# Worked steps in binder design: a nanobody against ribosome-binding factor A

Target, ribosome-binding factor A from Nitrospirota (possibly one domain of it): MHPFKRAQRVSGSLREDIAHVVLTKIKDPRLGFVTITDVSVAEDLKSARVFVSILKKENVEQSLKVLNSAAGFIRKEISKTLSMKVIPVLSFFEDKSMLYGSKIDKIFEKIHGDNHESTRESD

Starting binder, a nanobody: QVQLQESGGGLVQAGGSLRLSCAVSGSIFSLYALGWYRQAPGKQREFVASIFPNGRTKYRDSVKGRFTISRDNAKNTVYLQMNSLKPEDTAVYYCNAIPLYSRSGEPLQEYWGQGTQVTVSS

Here is the predicted structure of the unmutated complex.
Amino acid sequence: MHPFKRAQRVSGSLREDIAHVVLTKIKDPRLGFVTITDVSVAEDLKSARVFVSILKKENVEQSLKVLNSAAGFIRKEISKTLSMKVIPVLSFFEDKSMLYGSKIDKIFEKIHGDNHESTRESD
Amino acid sequence: QVQLQESGGGLVQAGGSLRLSCAVSGSIFSLYALGWYRQAPGKQREFVASIFPNGRTKYRDSVKGRFTISRDNAKNTVYLQMNSLKPEDTAVYYCNAIPLYSRSGEPLQEYWGQGTQVTVSS
């Protein structure tokens, strides 16, 4: 297999594996609601930059701290599904795309707005 | 494309129970945020319950303690167990899915089922 095709396939599999661990296994309550939007793997496969969208702006800094503190745990979890001996070191960054973030905010506001709706219903 | 099909609705006496099911097609069901909403005639659709990939749940206050949302990732199905039903629970119940991750080319958007009627007689 060509090195370029292998790197592309590893990037796709890595993105999915990272998403699975973050969304299902990170239970830290300080982590805001997060979506994995992109993973950029270096050509030598030793490092990866993981881009995330986080629901509330005030939660972004804390959520990135949680994710970067958990990077070793996340890396260990994804190593269970990869046959490589060297798994990329992960670093997490905010995805500042306005279009993507705005769409996600609208969707999640419907889910997280029930306390305000309950207050209105008691009226 | 993600498709949702609700089932399990029907007519039940106040104080009774129903279990709603929603079969969800699509990729990576385990990474969906799943929910139930309801709409009574002449009212706006309102949130009932949600469950996230990490197992966190959230409930509308008026159903908390009576309704339980759960998911079965092996069957690609989300459930709403409704106990101690009241006439004010009468509505069309809709299943909702929001993929929190998608493979290349799939849009990140919310998807809805067509609904199932729940009628609670007094």
């Amino acid at each position: 297999m060509h090195p370029f095709k292998r790197a592309q396939r590893v990037s796709g599999s890595l993105r999915e594996d990272i998403a699975h661990v973050v969304l299902t296994k990170i239970k830290d309550p300080r982590l805001g609601f997060v979506t994995i939007t992109d993973v950029s793997v270096a050509e030598d496969l030793k490092s990866a930059r993981v881009f995330v969208s986080i629901l509330k702006k005030e939660n972004v800094e804390q959520s990135l701290k949680v994710l970067n503190s958990a990077a070793g745990f996340i890396r260990k979890e994804i190593s269970k599904t990869l046959s490589m001996k060297v798994i990329p070191v992960l670093s997490f960054f905010e995805d500042k795309s306005m279009l993507y973030g705005s769409k996600i905010d609208k969707i999640f506001e419907k889910i997280h707005g029930d306390n305000h709706e309950s207050t209105r219903e008691s009226d | 494309q993600v498709q949702l099909q609700e089932s399990g609705g029907g007519l039940v006496q106040a104080g009774g129970s129903l279990r709603l099911s929603c079969a969800v097609s699509g990729s990576i069901f385990s990474l969906y945020a799943l929910g139930w909403y309801r709409q009574a005639p002449g009212k706006q659709r309102e949130f009932v319950a949600s469950i996230f990939p990490n197992g966190r749940t959230k409930y509308r206050d008026s159903v908390k303690g009576r309704f339980t949302i759960s998911r079965d990732n092996a069957k690609n199905t989300v459930y709403l167990q409704m106990n101690s039903l009241k006439p004010e629970d009468t509505a069309v119940y809709y299943c909702n899915a929001i993929p929190l991750y998608s493979r290349s080319g799939e849009p990140l958007q919310e998807y809805w089922g067509q609904g199932t009627q729940v009628t609670v007689s007094s």

Residues are numbered sequentially along each chain as shown, so the nanobody numbers follow no antibody scheme. The target is a bacterial protein that helps the small ribosomal subunit mature.

The structures and the outcomes below are all computed predictions of how the two proteins meet; none of it is measured.

The site on the target combines two helical stretches, one around R15 to T24 and one from Y100 onward, with a loop near K27 to F33 and a strand that includes T35. Much of it is greasy, with charged residues around it. In the starting model, the binder's CDR1 meets the first helix: I28 touches E16, and L31 touches H20 and L23. CDR2 lies by the loop and the second helix, with F52 against F33 and I111, N54 bonded to L23 and K27, and K58 paired with D114. CDR3 reaches across the middle: I98 meets I107 and I111, L100 meets L23 and F108, Y101 lies on the first helix, R103 pairs with E16, and L108 meets T35 and Y100.

Each step applies one or two mutations to the template, meaning the best design so far. A design that ranks better becomes the new template; otherwise the template stays. Try to guess each outcome before reading on.

## Step 1: F52A/P99D

F52, in CDR2, packs against F33 and I111 of the target. P99, in CDR3, has no steady contact with it. The mutations shrink the first side chain and give the second a negative charge.

Predict the consequence of F52A/P99D for target engagement.

Prediction: Probably much weaker engagement. The template stays. The model finds no reliable placement for either new residue. Alanine is too small to replace the aromatic surface of F52, which may be part of the reason, but the two mutations are not separated here.

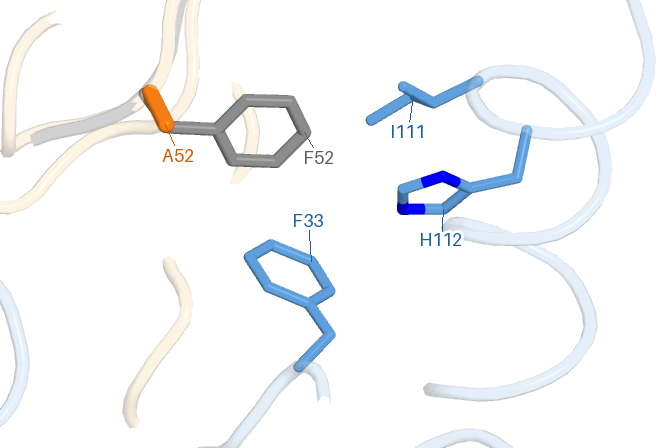
F52A laid onto the earlier design's pose, near target residues F33, I111 and H112, with the old side chain gray, the new one orange and the target blue. Dashes in these pictures mark polar contacts in a single prediction; some don't hold up in repeat predictions, and the text doesn't count them.

## Step 2: L108E

L108 sits in CDR3 and packs against T35 and Y100 of the target. The mutation swaps a greasy side chain for a negatively charged one.

Good or bad for binding: L108E?

Prediction: Bad, by a large margin. The template stays. E108 has no trustworthy position in the model. A likely reason is that a charged side chain is a poor substitute for a greasy one where the contacts are made by packing.

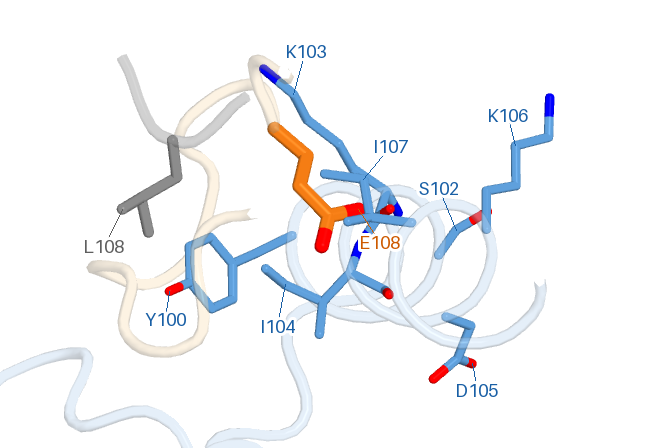
L108E laid onto the earlier design's pose, with target residues Y100, S102, K103, I104, D105, K106 and I107.

## Step 3: I98V

I98, in CDR3, packs against I107 and I111 on the target's second helix. Valine is also greasy, but one carbon smaller.

True or false: I98V makes the binder a weaker binder of the target.

Prediction: False, it becomes a stronger binder. I98V joins the template. V98 keeps both isoleucine contacts while the whole pose shifts. Elsewhere, binder Y37 now packs on K110 and its side chain hydrogen-bonds to that residue's backbone, and binder F47 reaches G113. The smaller side chain may let the binder settle closer around it, though that is an inference.

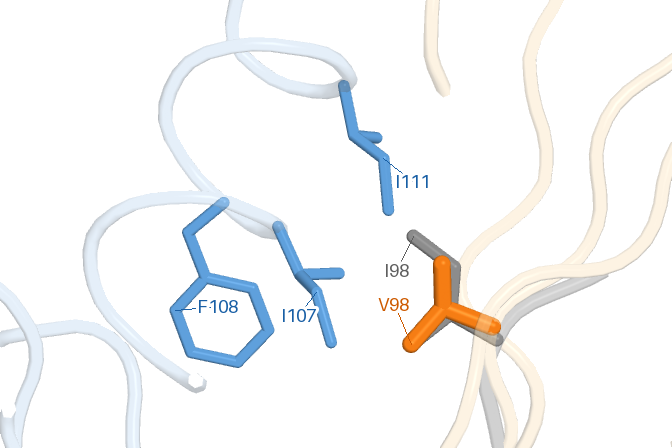
I98V, with target residues I107, F108 and I111.

## Step 4: L31F/S102A

L31, in CDR1, packs against H20 and L23 of the target. S102, in CDR3, makes a hydrogen bond to R15 through its backbone, not its side chain. One mutation adds an aromatic ring, and the other removes a hydroxyl.

Predict the consequence of L31F/S102A for target engagement.

Prediction: Probably stronger engagement. Both mutations join the template. F31 now packs on E16, A19 and H20. A102 pairs backbone to backbone with I36 and packs on T37. The pose shifts: binder S30 gains a hydrogen bond to H20, L100 a backbone pairing with I36, and Y101 a contact with I36, while F47 loses G113. The broad ring of F31 plausibly suits the helix surface, but the gain belongs to the pair.

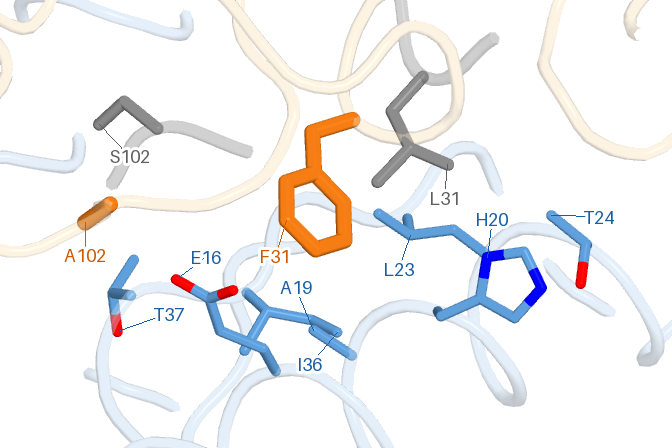
L31F/S102A, with target residues E16, A19, H20, L23, T24, I36 and T37.

## Step 5: F31P

F31, in CDR1 of the template, packs against E16, A19 and H20 on the target's first helix. Proline is smaller and has no aromatic ring.

Good or bad for binding: F31P?

Prediction: Bad, and by a wide margin. The template keeps F31. P31 has no steady contact with the target, and the binder takes up a different pose. The loss of the aromatic surface that covers the helix is a reasonable explanation.

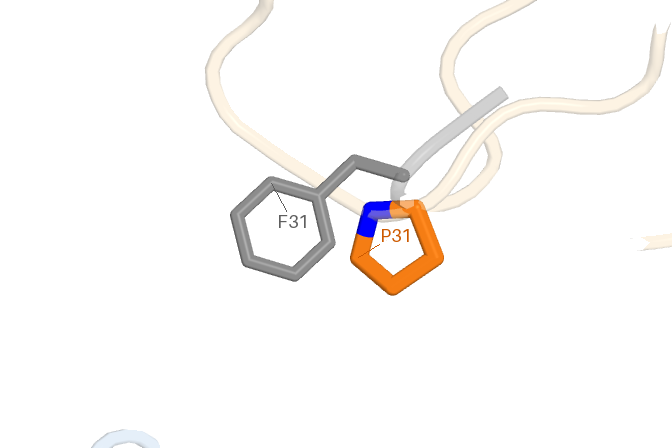
F31P, with the old binder laid onto the new pose and no target residue close enough to be drawn.

## Step 6: P53T/R103Y

P53, in CDR2, packs against L23 and T24 of the target. R103, in CDR3, forms a salt bridge with E16. Threonine is more polar than proline, and tyrosine lacks arginine's positive charge.

True or false: P53T/R103Y makes the binder a weaker binder of the target.

Prediction: True, it becomes much weaker. The template stays. Neither new residue is placed with any confidence. Tyrosine cannot form the salt bridge to E16, which may contribute, but the share due to P53T is unknown.

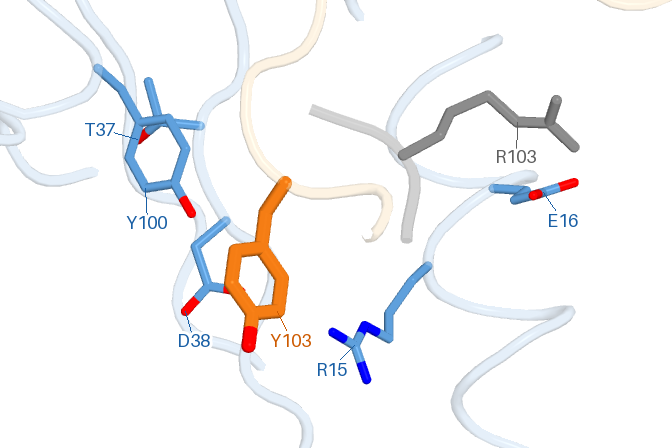
R103Y laid onto the earlier design's pose, with target residues R15, E16, T37, D38 and Y100.

## Step 7: L100W/E110M

L100, in CDR3, packs against L23 and F108 of the target and pairs backbone to backbone with I36. E110, also in CDR3, forms a salt bridge with K110. The mutations put a much larger side chain at 100 and remove the charge at 110.

Predict the consequence of L100W/E110M for target engagement.

Prediction: Probably far weaker engagement. The template stays. The model gives no dependable position for W100 or M110. Tryptophan may be too big for the space L100 fills, and methionine cannot pair with K110; either could matter, and this step does not say which.

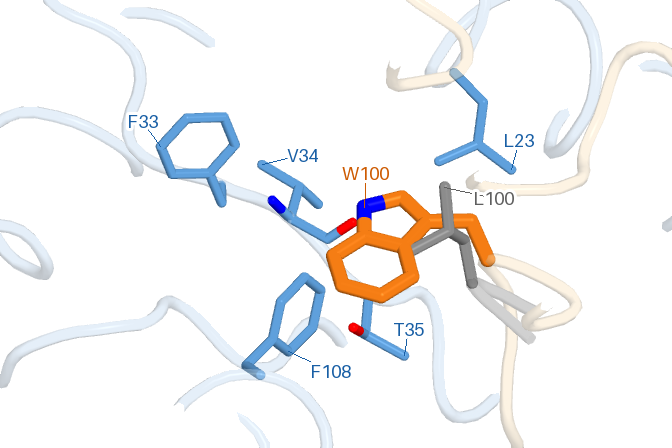
L100W laid onto the earlier design's pose, with target residues L23, F33, V34, T35 and F108.

## Step 8: S50Q/N54F

S50, in CDR2, makes only marginal contact with I111 of the target. N54, in the same loop, does more: it pairs backbone to backbone with L23, packs on T24, and its side chain hydrogen-bonds to the backbone of I26. Both replacements are larger.

Good or bad for binding: S50Q/N54F?

Prediction: Bad, again by a large margin. The template stays. Neither Q50 nor F54 can be placed reliably. Phenylalanine is far bulkier than asparagine, a plausible problem at a position so close to the target, but S50Q may also play a part.

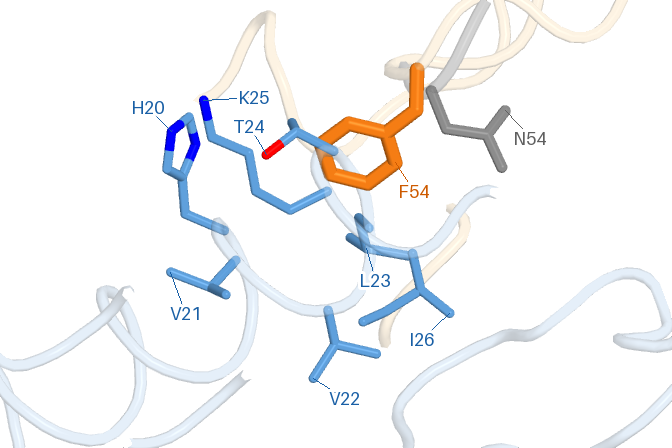
N54F laid onto the earlier design's pose, with target residues H20, V21, V22, L23, T24, K25 and I26.

## Step 9: R56L/L100A

R56, in CDR2, packs on F33 of the target, and its side chain hydrogen-bonds to the backbone of the target's L31. L100 still packs on L23 and F108 and pairs with the backbone of I36. One mutation removes a charge, and the other removes most of a greasy side chain.

True or false: R56L/L100A makes the binder a weaker binder of the target.

Prediction: True, it becomes much weaker. The template stays, and the new residues have no settled pose. Leucine cannot make the hydrogen bond of R56, and alanine offers little surface to L23 and F108. The two effects cannot be told apart.

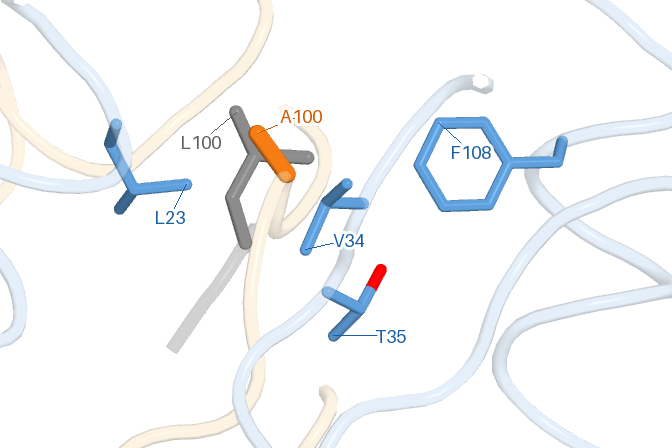
L100A laid onto the earlier design's pose, with target residues L23, V34, T35 and F108.

## Step 10: K58V/R103P

K58, in CDR2, now packs on H112 of the target rather than pairing with D114 as it does at the start. R103 keeps its salt bridge with E16. Both mutations remove a positive charge.

Predict the consequence of K58V/R103P for target engagement.

Prediction: Probably much weaker engagement. The template stays. No clear position emerges for V58 or P103. Proline, being uncharged, cannot pair with E16, which is a likely but unproven contributor.

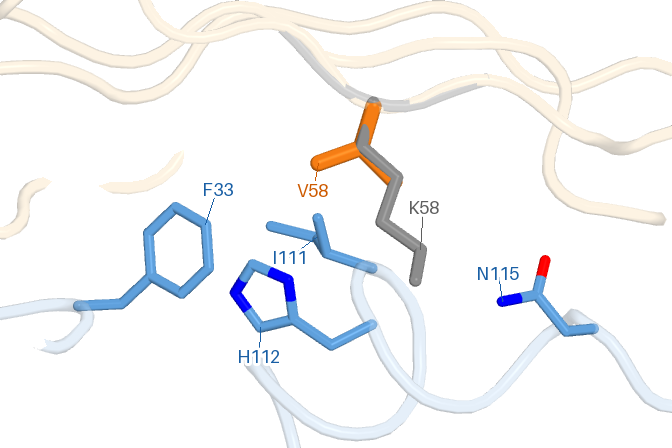
K58V laid onto the earlier design's pose, with target residues F33, I111, H112 and N115.

## Step 11: K58D/P99D

K58 packs on H112 of the target, and P99, in CDR3, just grazes T35. Here K58 changes from positive to negative, and P99 gains a negative charge.

Good or bad for binding: K58D/P99D?

Prediction: Bad, by a large margin. The template stays. Neither aspartate settles into a reliable place. Aspartate is shorter than lysine and opposite in charge, so it may serve poorly beside H112, but P99D is an equally open suspect.

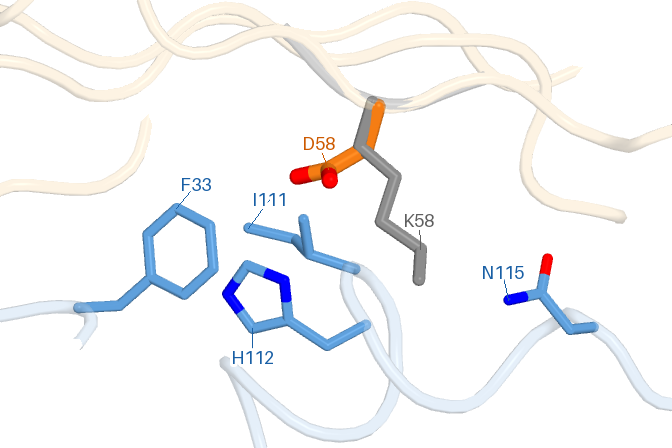
K58D laid onto the earlier design's pose, with target residues F33, I111, H112 and N115.

## Step 12: N54Q

N54 has the same three links to the target as before: the backbone pairing with L23, the packing on T24, and the side-chain hydrogen bond to the backbone of I26. Glutamine carries the same amide group on a side chain one carbon longer.

True or false: N54Q makes the binder a weaker binder of the target.

Prediction: True, it becomes far weaker. The template keeps N54. Q54 loses all three links and only brushes D38. The pose shifts, and binder Y37, V98 and L100 lose their contacts with K110, I111 and F108 respectively. The extra length is the likely culprit, since the chemistry is otherwise unchanged.

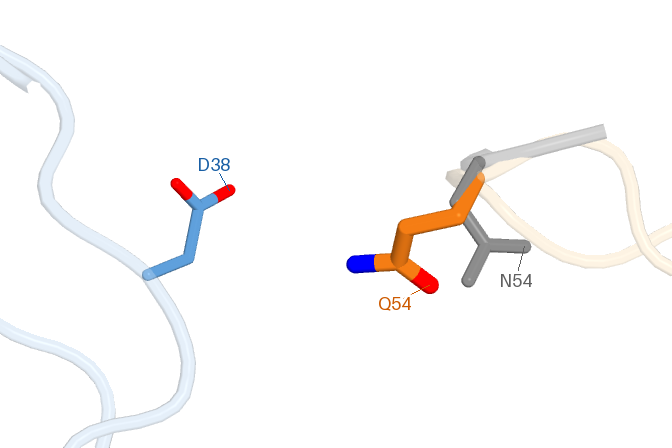
N54Q, with the old binder laid onto the new pose and target residue D38.

## Step 13: I28R/N54D

I28, in CDR1, has only a faint contact with E16 of the target. N54 has the links to L23, T24 and I26 just described. One mutation places a long, positively charged side chain beside the first helix; the other turns an amide into an acid of about the same size.

Predict the consequence of I28R/N54D for target engagement.

Prediction: Probably stronger engagement. Both mutations join the template. R28 forms a salt bridge with D17, hydrogen-bonds through its side chain to the backbone of E16, and packs on H20. D54 keeps the backbone pairing with L23 and gains a hydrogen bond from its own backbone to K27, but gives up T24 and I26. Binder R56 also gains a bond to the backbone of G32, while P53 loses T24. Opposite charges at R28 and D17 offer a sensible reason, though the step does not separate the two mutations.

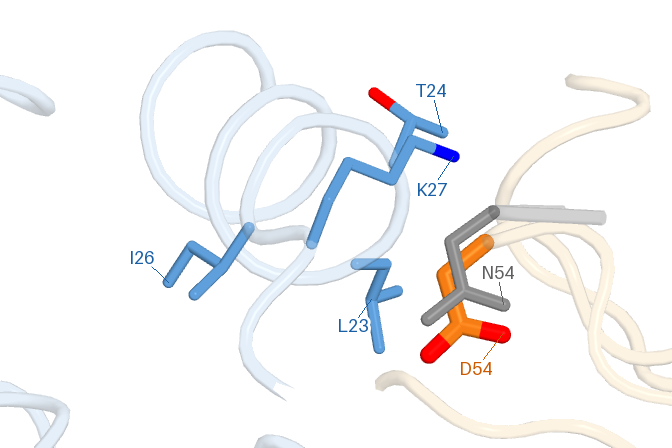
N54D, with target residues L23, T24, I26 and K27.

## Step 14: L100I

L100 packs on L23 and F108 of the target and pairs backbone to backbone with I36. Isoleucine has the same number of atoms and is similarly greasy, but branches at a different point.

Good or bad for binding: L100I?

Prediction: Bad, by a large margin. The template keeps L100. I100 has no dependable pose, so the contacts do not explain the drop. Side-chain shape is the main difference left to suspect.

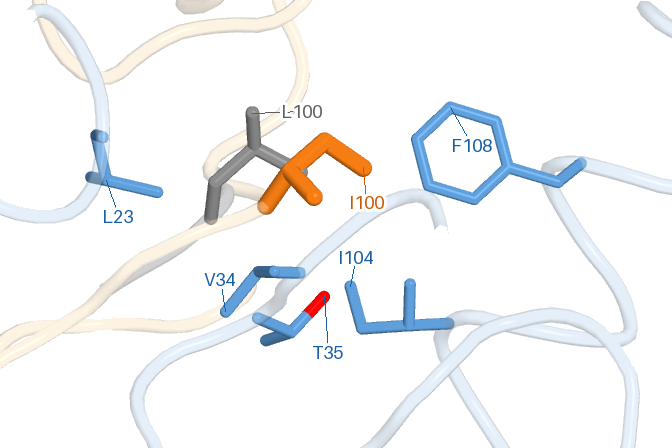
L100I laid onto the earlier design's pose, with target residues L23, V34, T35, I104 and F108.

## Step 15: G55D/P99F

G55, in CDR2, has no steady contact with the target. P99, in CDR3, lies at the edge of Y100 and I104. The mutations add a negative charge at 55 and a large aromatic ring at 99.

True or false: G55D/P99F makes the binder a weaker binder of the target.

Prediction: True, it becomes much weaker. The template stays. Neither new residue is placed convincingly, and the small contacts of the old ones do not account for so large a drop. Crowding by the bulky F99 is possible, but unproven.

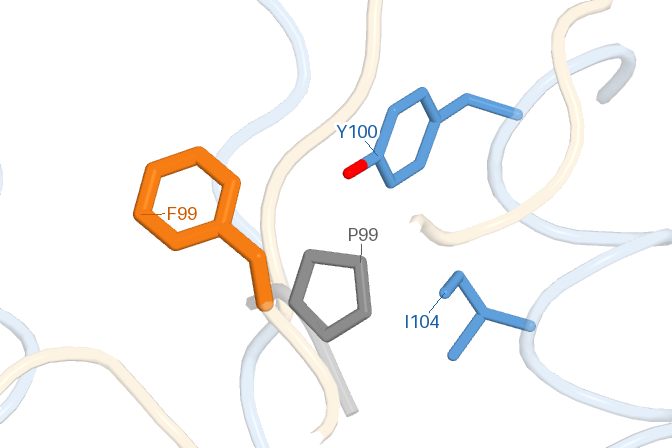
P99F laid onto the earlier design's pose, with target residues Y100 and I104.

## The final design

The best design overall is the one formed at step 13. It carries I28R, L31F, N54D, I98V and S102A, and is predicted to bind far better than the starting nanobody.

Final binder: QVQLQESGGGLVQAGGSLRLSCAVSGSRFSFYALGWYRQAPGKQREFVASIFPDGRTKYRDSVKGRFTISRDNAKNTVYLQMNSLKPEDTAVYYCNAVPLYARSGEPLQEYWGQGTQVTVSS

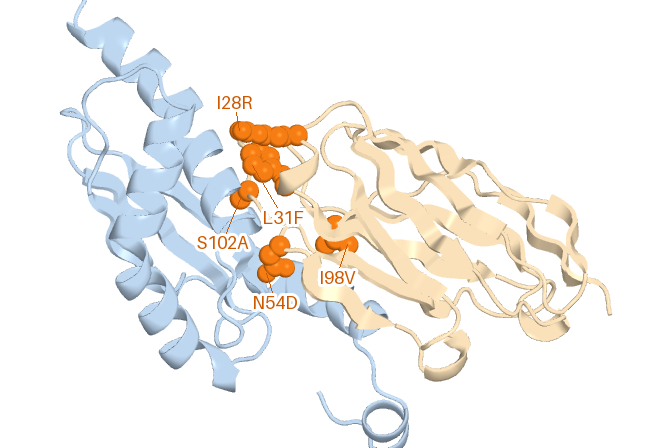
The whole final complex, target pale blue and binder pale orange, with the side chains that differ from the start as orange spheres.

## What this target favors in a binder

The predictions favor a greasy center in CDR3. Position 100 wants leucine, facing L23 and F108: isoleucine alone fails there, and tryptophan and alanine fail in company. Position 98 does better with valine than with isoleucine, against I107 and F108. Position 108 should stay greasy, beside Y100 and I104; glutamate alone is costly.

Toward the first helix, the predictions favor an aromatic ring at position 31, over E16, A19 and H20, and proline there is costly. Positive charge suits this edge. R28 pairs with D17, and R103 pairs with E16. The support for R28 comes from a paired step, and both losses of R103 came with a second mutation, so each is a reasonable choice rather than an isolated result.

In CDR2, position 54 favors a short polar or acidic side chain that preserves the backbone pairing with L23. Glutamine alone is too much, and phenylalanine also fails in a pair. F52 against F33, and R56 bonded to the target's loop, look worth keeping, as does E110 opposite K110 in CDR3, though none was tested alone. Replacing K58 fails twice, each time alongside another mutation.

Finally, be wary of changing P99. Aspartate and phenylalanine there appear only in designs that fall far behind, always with a partner, so the warning is real but the blame is unsettled.